The target was a bacterial XRE family transcriptional regulator: MNEPLTEHLLSELVNSPDPKAFVESRTFDAPTLTEYLNRLLQDRGMKYKEVARAADLDETYAWYIFAGRRNPTRNKLLQIAFGMRLTVQETQRLLQAGGISRLYPKNRRDAIIIYSLQKGATLLQAEGELYGFGEQTIIEN

The starting antibody Fv had a heavy chain (HC) and a light chain (LC), each numbered sequentially: VH: EVQLVESGGGLVQPGRSLKLSCLASGSSISDFQLKWIRQAPGKGLEWVASIFASGDKIYYADTVKGRFTISRDNARNTLYLQMTSLRSEDTALYYCAAHRFGRKGRLRGFWGPGTVVTVSS VL: EIVLTQSPTTMAASPGEKVTLNCLASSSIYMITWYQQKSGASPKLWIYGSSRLASGVPNRFSGSGSGTSYSLAISSMEAEDVATYYCLHHSRSGLDTFGAGTKLELK

Co-folded model of the target and the binder:
Amino acid sequence: MNEPLTEHLLSELVNSPDPKAFVESRTFDAPTLTEYLNRLLQDRGMKYKEVARAADLDETYAWYIFAGRRNPTRNKLLQIAFGMRLTVQETQRLLQAGGISRLYPKNRRDAIIIYSLQKGATLLQAEGELYGFGEQTIIEN
Amino acid sequence: EVQLVESGGGLVQPGRSLKLSCLASGSSISDFQLKWIRQAPGKGLEWVASIFASGDKIYYADTVKGRFTISRDNARNTLYLQMTSLRSEDTALYYCAAHRFGRKGRLRGFWGPGTVVTVSS
Amino acid sequence: EIVLTQSPTTMAASPGEKVTLNCLASSSIYMITWYQQKSGASPKLWIYGSSRLASGVPNRFSGSGSGTSYSLAISSMEAEDVATYYCLHHSRSGLDTFGAGTKLELK
């Protein structure tokens, strides 16, 4: 999906005489979080159970996320990103599919996360880097 | 699960050098952030230096920068502190400390008993 | 550079009393770590991430705070809690800073 198409849709919506009819009449082709997560599983030949273990997520909670029954926080999506060893680009698409802000390289915490993903660090290695620099860690209680 | 034991402390004259070692046992130190922390007699804790698990992120307190060098040898499970140009203000008990994260975001931290460095004429 | 100011410098409490130890940062920070050091012993990790208890720390301990103001609390003082408590900050530049410590004594 490229930026000019998004700008055209925004303009159409803002100038629509009936925004509700506009939304109801159009097909939105961006993948849902569940669709993108399952595509990533398929591409990697992984099961959600393997991702849960590597992401340090409760297995039942991970099932709810992959089944579309829970809206995970940004940190939970980042745990999944490390657990699946996603690239920076794949992680950014995952956050977008979850309706959550992308990693921003001018934010110190986000810069450490981006660097960790790029170097192929594990979740626990990224936790150590964040903690050592006094940033909020990814795994929440 | 990890035990840390410091060695190499002693009595030295100002301007001389000393190398401290911290041997770990029970687990590999390769995933640990490692630190030297010192405590002068009757005083509080003072951070001296850190080396991150990657080995390329190294930081020093301003009071020791340029004089002390922290290093790690993961194959020997050992942390080092090379001290040069020692001053009386460096007199302290030197602790080796280590930490890493485990499952569920739990932080594990370990300290050795310390080794005494006395810098006196 | 962040300066951590611990107060009070010394505190005495009777068994069963509630204890609160304070750590004030010179500017806003995200988290604090607490260490316990008993006389003649090495420090131990006590509280991290401002509020998470390290392994083996009794549930009577709690940590709280945000911004510049952080505290360690003991809901009911016990004799084994006699120690000096240090707060620690990890800076974004990789430097660590300890507070001067609060000595907790039994009244």
């Amino acid at each position: 999906m490229n930026e000019p198409l998004t700008e055209h849709l925004l303009s159409e919506l803002v100038n629509s005489p009936d925004p509700k009819a506009f939304v109801e009449s159009r097909t939105f082709d961006a993948p849902t979080l569940t669709e993108y997560l399952n595509r990533l599983l398929q591409d990697r030949g992984m099961k959600y159970k393997e991702v849960a273990r590597a992401a340090d997520l409760d297995e039942t909670y991970a099932w709810y996320i992959f089944a579309g029954r829970r809206n995970p926080t940004r940190n939970k999506l980042l745990q999944i990103a490390f657990g699946m060893r996603l690239t920076v680009q794949e992680t950014q698409r995952l956050l977008q599919a979850g309706g959550i802000s992308r990693l921003y390289p001018k934010n110190r915490r986000d810069a450490i996360i981006i660097y960790s993903l790029q170097k192929g660090a594990t979740l626990l290695q990224a936790e150590g880097e964040l903690y050592g620099f006094g940033e909020q860690t990814i795994i929440e209680n | 699960e990890v035990q840390l034991v410091e060695s190499g402390g002693g009595l030295v004259q100002p301007g001389r050098s000393l190398k401290l070692s911290c041997l770990a046992s029970g687990s590999s130190i390769s995933d640990f952030q490692l630190k030297w922390i010192r405590q002068a007699p009757g005083k509080g804790l003072e951070w001296v230096a850190s080396i991150f698990a990657s080995g390329d992120k190294i930081y020093y307190a301003d009071t020791v920068k340029g004089r002390f060098t922290i290093s790690r040898d993961n194959a020997r499970n050992t942390l080092y502190l090379q001290m040069t140009s020692l001053r009386s203000e460096d007199t302290a008990l030197y602790y080796c400390a280590a930490h890493r994260f485990g499952r569920k975001g739990r932080l594990r931290g370990f300290w050795g008993p310390g080794t005494v460095v006395t810098v006196s004429s | 550079e962040i300066v951590l100011t611990q107060s009070p410098t010394t505190m005495a409490a009777s068994p069963g009393e509630k204890v609160t130890l304070n750590c004030l940062a010179s500017s806003s920070i995200y988290m604090i770590t607490w260490y316990q050091q008993k006389s003649g012993a090495s420090p131990k990790l006590w509280i991290y991430g401002s509020s998470r208890l390290a392994s083996g720390v009794p549930n009577r301990f709690s940590g709280s705070g945000s911004g510049t103001s952080y505290s360690l609390a003991i809901s009911s003082m016990e004799a084994e809690d006699v120690a000096t408590y240090y707060c620690l900050h990890h800076s974004r530049s990789g430097l660590d800073t300890f507070g001067a410590g609060t000595k907790l004594e039994l009244k």

All structures and binding effects described here were predicted by a model, and none should be taken as an experimental result.

Trial 1 introduced HC Phe52→Tyr in CDR-H2 and HC Arg103→Glu in CDR-H3. The phenylalanine had rested against target Glu129, Gly132 and Phe133, while the arginine formed a salt bridge with target Asp56 and a hydrogen bond to the backbone of target Arg53. Computed binding went down sharply. The tyrosine kept the packing and added a hydrogen bond to the Gly132 backbone, but the glutamate lost both polar links. Placing a negative charge near target Asp56 may have been costly, although the added hydroxyl could also have contributed.

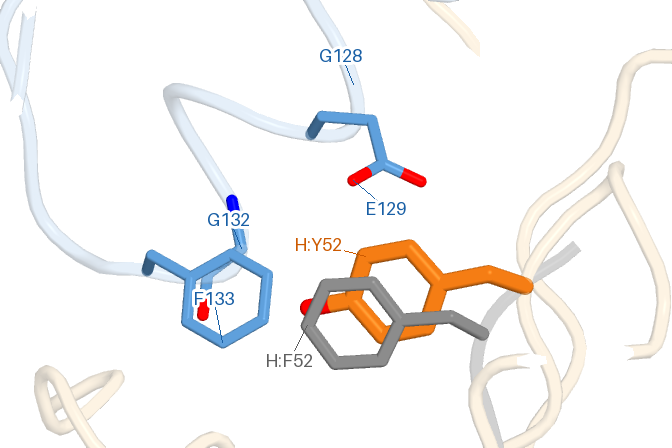
HC Phe52→Tyr near target Gly128, Glu129, Gly132 and Phe133, with the old side chain gray, the new one orange and target residues blue. Throughout, dashed lines are the polar contacts of just the one model drawn; the text follows the consensus of the predictions, so the two can differ.

Trial 2 paired LC Tyr30→Ile in CDR-L1 with LC Ser91→Gln in CDR-L3. The tyrosine had only grazed target Gly134 and Glu135, and the serine target Gly132 through Gly134. Computed binding was essentially unchanged, and the starting design was kept. Both replacements remained marginal to the interface, which probably explained the lack of effect.

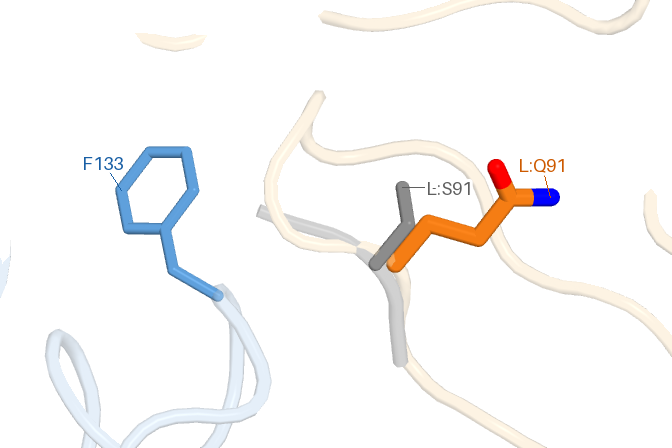
LC Ser91→Gln beside target Phe133.

In trial 3, LC Thr33→Ile removed a CDR-L1 hydroxyl that had hydrogen-bonded to target Tyr131, and LC Ser91→Glu altered the same peripheral serine. The pair was expected to reduce affinity. Isoleucine offered Tyr131 only nonpolar contact, and HC His99 lost its packing against that ring. Since glutamine had been tolerated at LC position 91, the missing hydrogen bond or the new charge seemed a likelier cause than side-chain length.

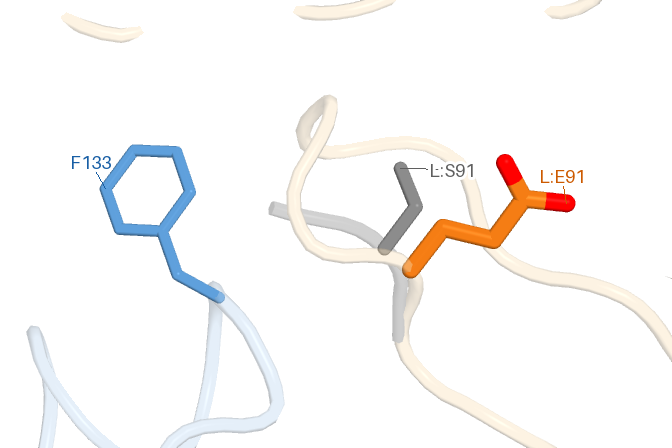
LC Ser91→Glu beside target Phe133.

Trial 4 combined LC Tyr30→Asn, at the loosely engaged CDR-L1 position, with LC Arg92→Ser in CDR-L3. The arginine had lain against target Arg108, formed a salt bridge with target Glu135 and made a backbone hydrogen bond with target Phe133. The result was superior by the score, and both mutations were carried forward. LC Asn30 hydrogen-bonded to Glu135 and, through its backbone, to target Gln136, while LC Ser92 hydrogen-bonded to Arg108. New backbone bonds also linked LC His90 to target Gly134 and HC Lys104 to target Asn141. These gains, perhaps with relief of repulsion between the two arginines, apparently outweighed the lost salt bridge.

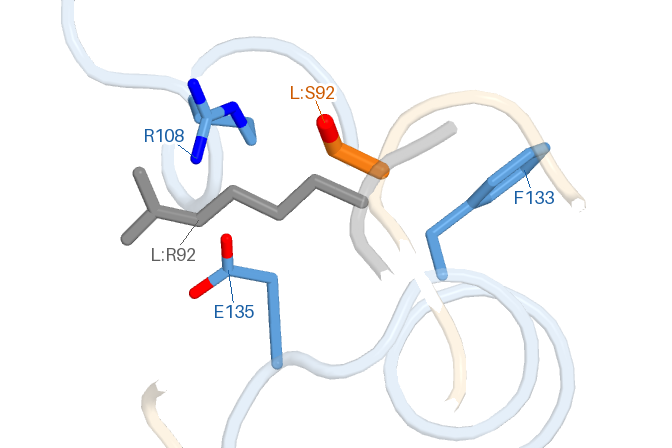
LC Arg92→Ser among target Arg108, Phe133 and Glu135.

Trial 5 changed neighbors in CDR-H3, HC Arg103→Pro and HC Lys104→Gly. The arginine had engaged target Arg53 and Asp56, and the lysine backbone had bonded to target Asp56 and Asn141. The variant scored level with the best design so far and was not adopted. Proline gave up the salt bridge, but glycine retained the backbone bond to Asp56, and LC Arg52 took up contact with Asn141. Neither basic side chain appeared essential.

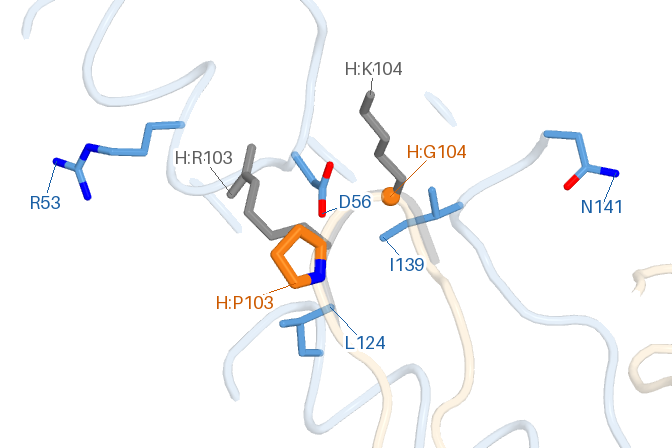
HC Arg103→Pro and HC Lys104→Gly near target Arg53, Asp56, Leu124, Ile139 and Asn141.

Trial 6 made the mutations HC Phe52→Ala and LC His90→Val. The phenylalanine had covered target Glu129, Gly132 and Phe133, while the CDR-L3 histidine had contacted target Tyr131 and Gly132, with hydrogen bonds to Tyr131 and the Gly134 backbone. This combination was computed to be strongly unfavorable. Both smaller residues scarcely reached the target, and LC Asn30 and LC Ser92 lost their bonds to target Glu135 and Arg108. Removing two rings probably deprived this helix of close packing, since its glycine left room for a bulky partner.

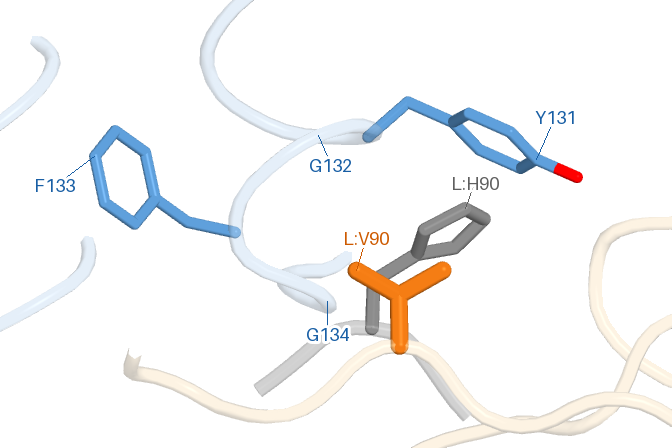
LC His90→Val beside target Tyr131, Gly132, Phe133 and Gly134.

In trial 7, HC Phe52→Ile replaced the same ring, and HC Lys104→Gln replaced the residue whose backbone bonded to target Asp56 and Asn141. Computed binding fell. Glutamine preserved both bonds, whereas isoleucine packed only against target Gly132, leaving Glu129 and Phe133. As glycine had been tolerated at HC position 104, the loss of the broad aromatic face was the more plausible cause.

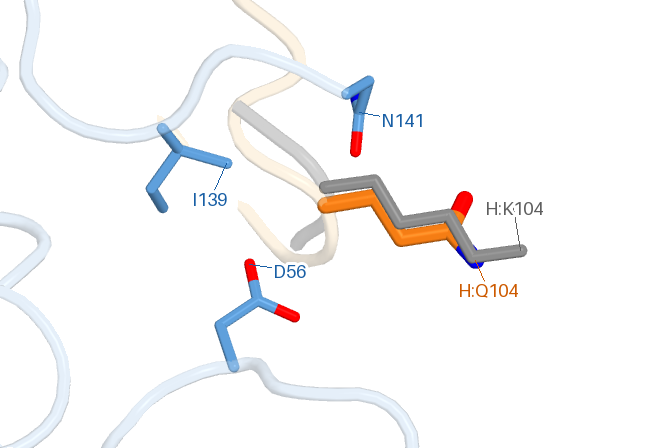
HC Lys104→Gln near target Asp56, Ile139 and Asn141.

Trial 8 brought together HC Gly102→Ile in CDR-H3 and LC Met31→Phe in CDR-L1. The glycine had brushed target Asp56 and Leu124, and the methionine had lain against target Tyr131 and Gly134. These mutations were expected to enhance affinity, and both joined the best design so far. LC Phe31 extended the packing to target Glu135, while HC Ile102 met Leu124 only lightly. Hydrogen bonds appeared from HC Asp31 to target Gln125 and from HC Asp56 to target Tyr115, and LC Asn30 switched from Glu135 to the Gly134 backbone. A broader ring or a less flexible CDR-H3 might have helped, but their contributions were not separated.

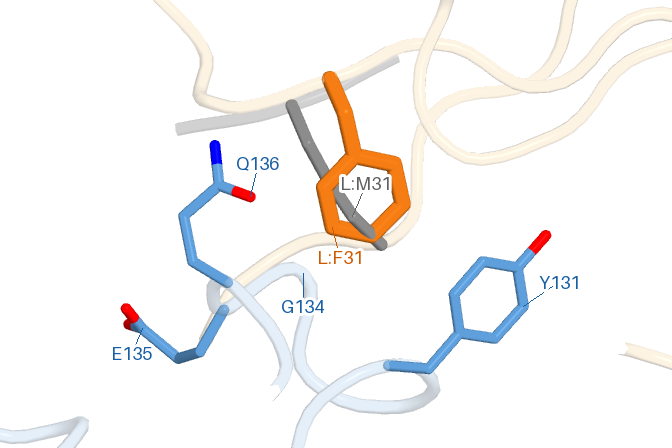
LC Met31→Phe beside target Tyr131, Gly134, Glu135 and Gln136.

Trial 9 tested HC His99→Glu and HC Arg103→Pro, both in CDR-H3. The histidine had leaned on target Tyr131, and the arginine now sat close to the like-charged target Arg53. Computed binding hardly moved, so neither was retained. Glutamate largely withdrew from Tyr131, but LC Tyr48 and LC His90 gained contacts with it, and proline settled against target Leu124. These gains may have offset the losses.

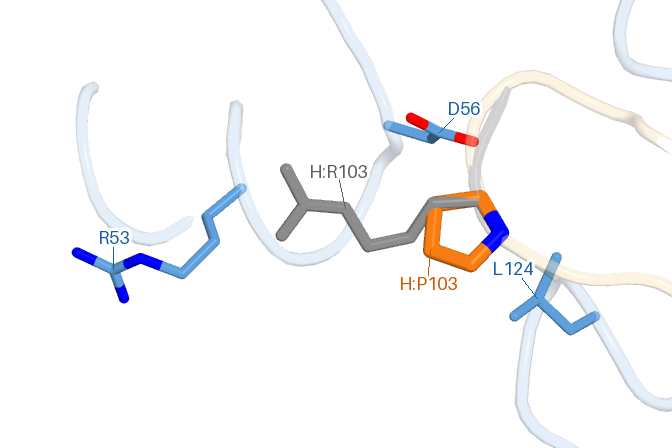
HC Arg103→Pro near target Arg53, Asp56 and Leu124.

Trial 10 coupled HC Lys57→Ser with HC His99→Asp. The CDR-H2 lysine had stretched across target Tyr115 and Phe133 and formed a salt bridge with target Glu129, while the histidine had contacted target Tyr131. The change was computed to be neutral and was set aside. Both new side chains made only faint contact, suggesting that the salt bridge and the histidine packing contributed less than their appearance implied.

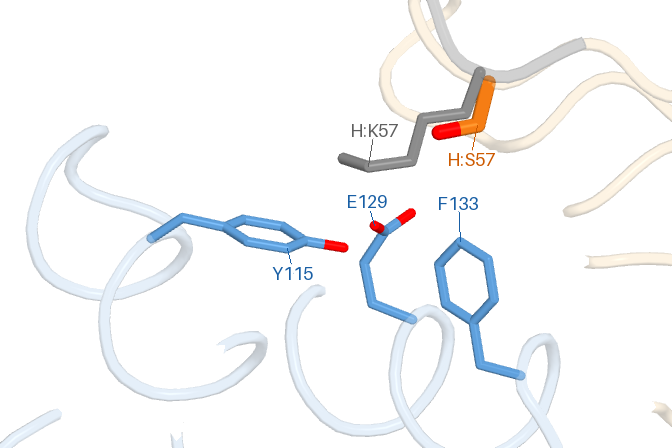
HC Lys57→Ser near target Tyr115, Glu129 and Phe133.

For trial 11, the mutations were HC Tyr59→Leu in CDR-H2 and HC Gly105→Tyr in CDR-H3. The original tyrosine had pressed against target Phe133, and the glycine had skirted target Asp56, Ile139 and Asn141. The variant was far inferior by the score. Leucine made no stable contact, and HC Lys57 lost its hold on target Glu129, although the new tyrosine lay against target Thr137, Ile139 and Asn141. The lost aromatic pairing, or strain from replacing a loop glycine, could have outweighed that added surface.

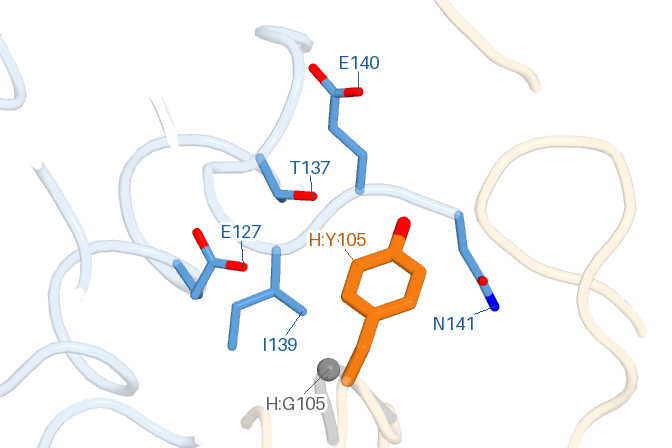
HC Gly105→Tyr near target Glu127, Thr137, Ile139, Glu140 and Asn141.

Trial 12 involved HC His99→Val, at the contact with target Tyr131, and LC Ser92→Tyr, where serine had touched target Arg108 and made a backbone bond with target Phe133. No real change in affinity was expected, and the best design so far stood. Valine lost contact, whereas tyrosine kept the serine's interactions and also reached target Ile112. LC position 92 thus seemed to accommodate both small and large uncharged residues.

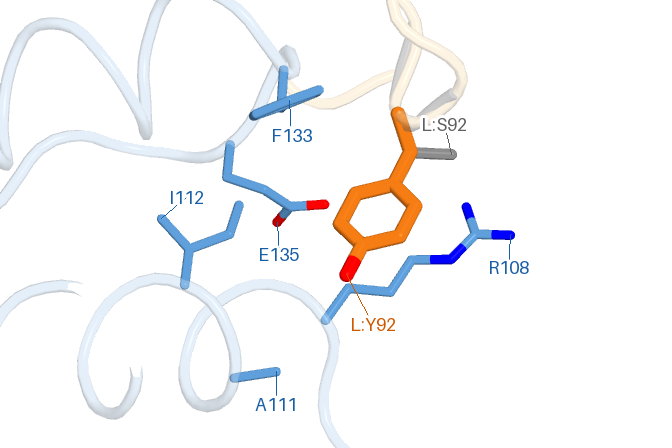
LC Ser92→Tyr among target Arg108, Ala111, Ile112, Phe133 and Glu135.

In trial 13, HC Lys57→Leu replaced the salt-bridge partner of target Glu129, and HC Phe101→Arg replaced a CDR-H3 ring lying against target Glu127, Gly128, Tyr131 and Thr137. The pair was computed to be unfavorable. Leucine still met target Tyr115 and Phe133, and arginine kept the ring's contacts while adding a salt bridge to Glu127 and a hydrogen bond to Thr137. Because serine had been tolerated at HC position 57, the cost may have come from stripping water from a charged group at a site better suited to a nonpolar one.

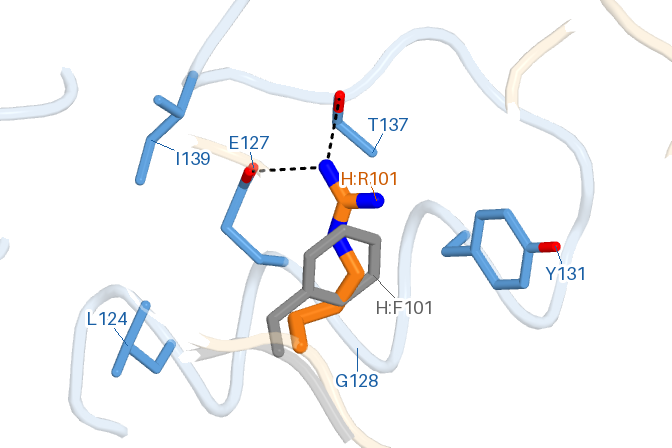
HC Phe101→Arg among target Leu124, Glu127, Gly128, Tyr131, Thr137 and Ile139.

Trial 14 applied HC Tyr59→Phe to the ring adjoining target Phe133, and HC Gly105→Lys to the glycine near target Ile139 and Asn141. Affinity was expected to decline. Phenylalanine maintained the aromatic contact, and lysine hydrogen-bonded to Asn141 and the Ile139 backbone. Both replacements of HC Gly105 had now added contacts within an inferior design, hinting that the loop needed glycine's conformational freedom, though HC Tyr59 had changed each time too.

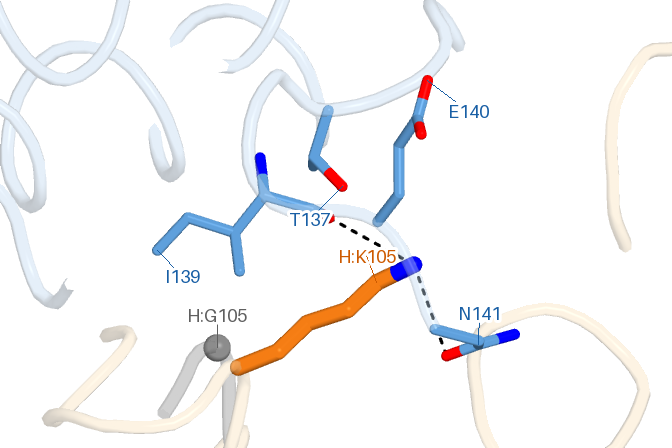
HC Gly105→Lys near target Thr137, Ile139, Glu140 and Asn141.

Trial 15 enlarged two residues through HC Ile102→Tyr and, in CDR-L3, LC Gly94→Met. They had made only glancing contact with target Leu124 and Phe133, respectively. Computed binding went down. Tyrosine stayed peripheral, while methionine gained packing against target Gly132 and Phe133. The contacts did not explain the decline, although losing a loop glycine might again have mattered.

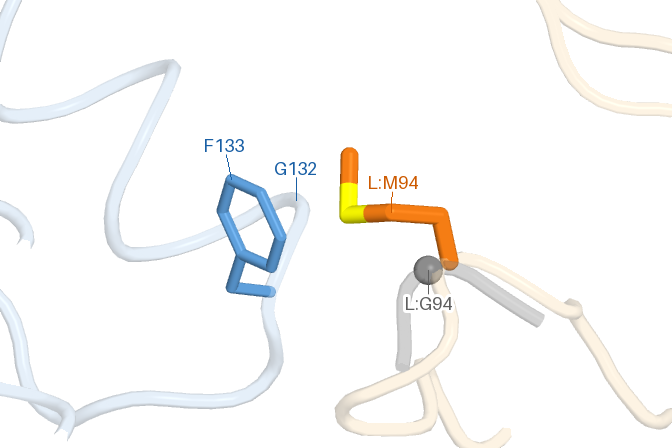
LC Gly94→Met beside target Gly132 and Phe133.

Trial 16 comprised HC Arg103→Lys, near target Arg53, and LC Ser93→Leu, at a CDR-L3 position on the fringe of target Phe133. The variant was about equal by the score and was not taken further. Lysine only skimmed target Arg53, Asp56 and Leu124, as leucine did target Arg108 and Phe133, so both probably remained too peripheral to matter.

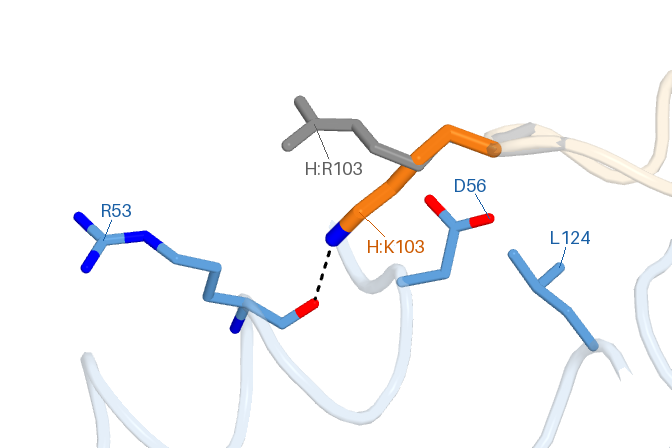
HC Arg103→Lys near target Arg53, Asp56 and Leu124.

Trial 17 joined HC Ser54→Leu in CDR-H2 with HC Phe101→Met. The serine had scarcely met target Glu129, whereas the phenylalanine had spanned target Glu127, Gly128, Tyr131 and Thr137. Computed binding stayed about the same, and neither mutation was kept. Leucine reached target Tyr115, Ser116, Lys119, Ala121 and Glu129, but methionine retained only Glu127, and HC Phe52 and HC Lys57 lost their packing against Glu129. A gain at one site may have balanced losses at the others.

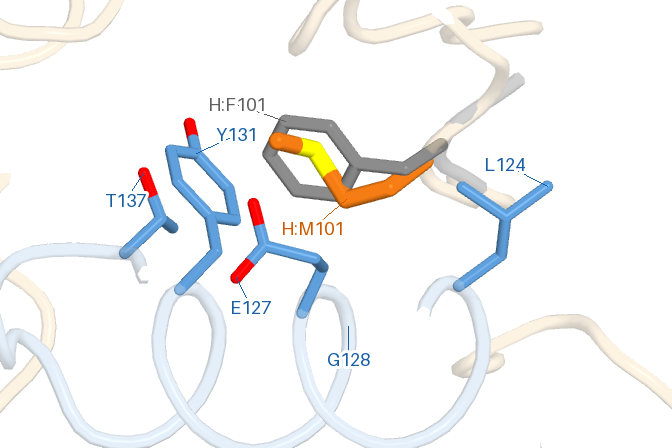
HC Phe101→Met near target Leu124, Glu127, Gly128, Tyr131 and Thr137.

The best design overall came from trial 8 and carried HC Gly102→Ile, LC Tyr30→Asn, LC Met31→Phe and LC Arg92→Ser. It was far superior to the starting design by the score, and its interface was predicted with confidence.

Its sequence was: VH: EVQLVESGGGLVQPGRSLKLSCLASGSSISDFQLKWIRQAPGKGLEWVASIFASGDKIYYADTVKGRFTISRDNARNTLYLQMTSLRSEDTALYYCAAHRFIRKGRLRGFWGPGTVVTVSS VL: EIVLTQSPTTMAASPGEKVTLNCLASSSINFITWYQQKSGASPKLWIYGSSRLASGVPNRFSGSGSGTSYSLAISSMEAEDVATYYCLHHSSSGLDTFGAGTKLELK

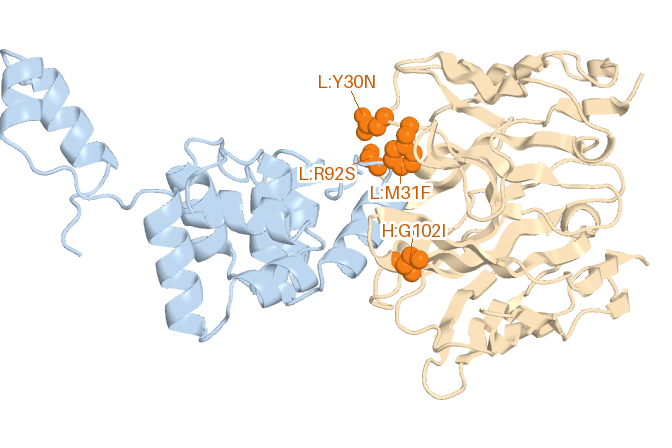
The final complex, with the target pale blue, the binder pale orange and side chains differing from the start as orange spheres.

Taken together, the predictions favored a binder that surrounded the target helix from Glu127 to Phe133 with rings and met the following loop with hydrogen bonds. Because mutations were made in pairs, individual preferences remained inferences. The favored arrangement had phenylalanine at HC 52 over target Gly132 and Phe133, tyrosine at HC 59 beside Phe133, and a nonpolar residue at HC 101. Around target Tyr131 it placed phenylalanine at LC 31, a hydrogen-bonding threonine at LC 33 and histidine at LC 90. A small polar residue at LC 30 suited the loop from target Gly134 to Gln136, and an uncharged one at LC 92 suited target Arg108. Isoleucine was favored at HC 102 despite little direct contact, while HC 99 and 104 and LC 93 appeared tolerant.

The predictions argued against shrinking the rings at HC 52, HC 59 and LC 90, placing arginine at HC 101 or glutamate at HC 103, and replacing the glycines at HC 105 and LC 94. Extra contacts and salt bridges were not reliable signs of better computed binding, and the favored designs were those that preserved the aromatic core while refining its edges.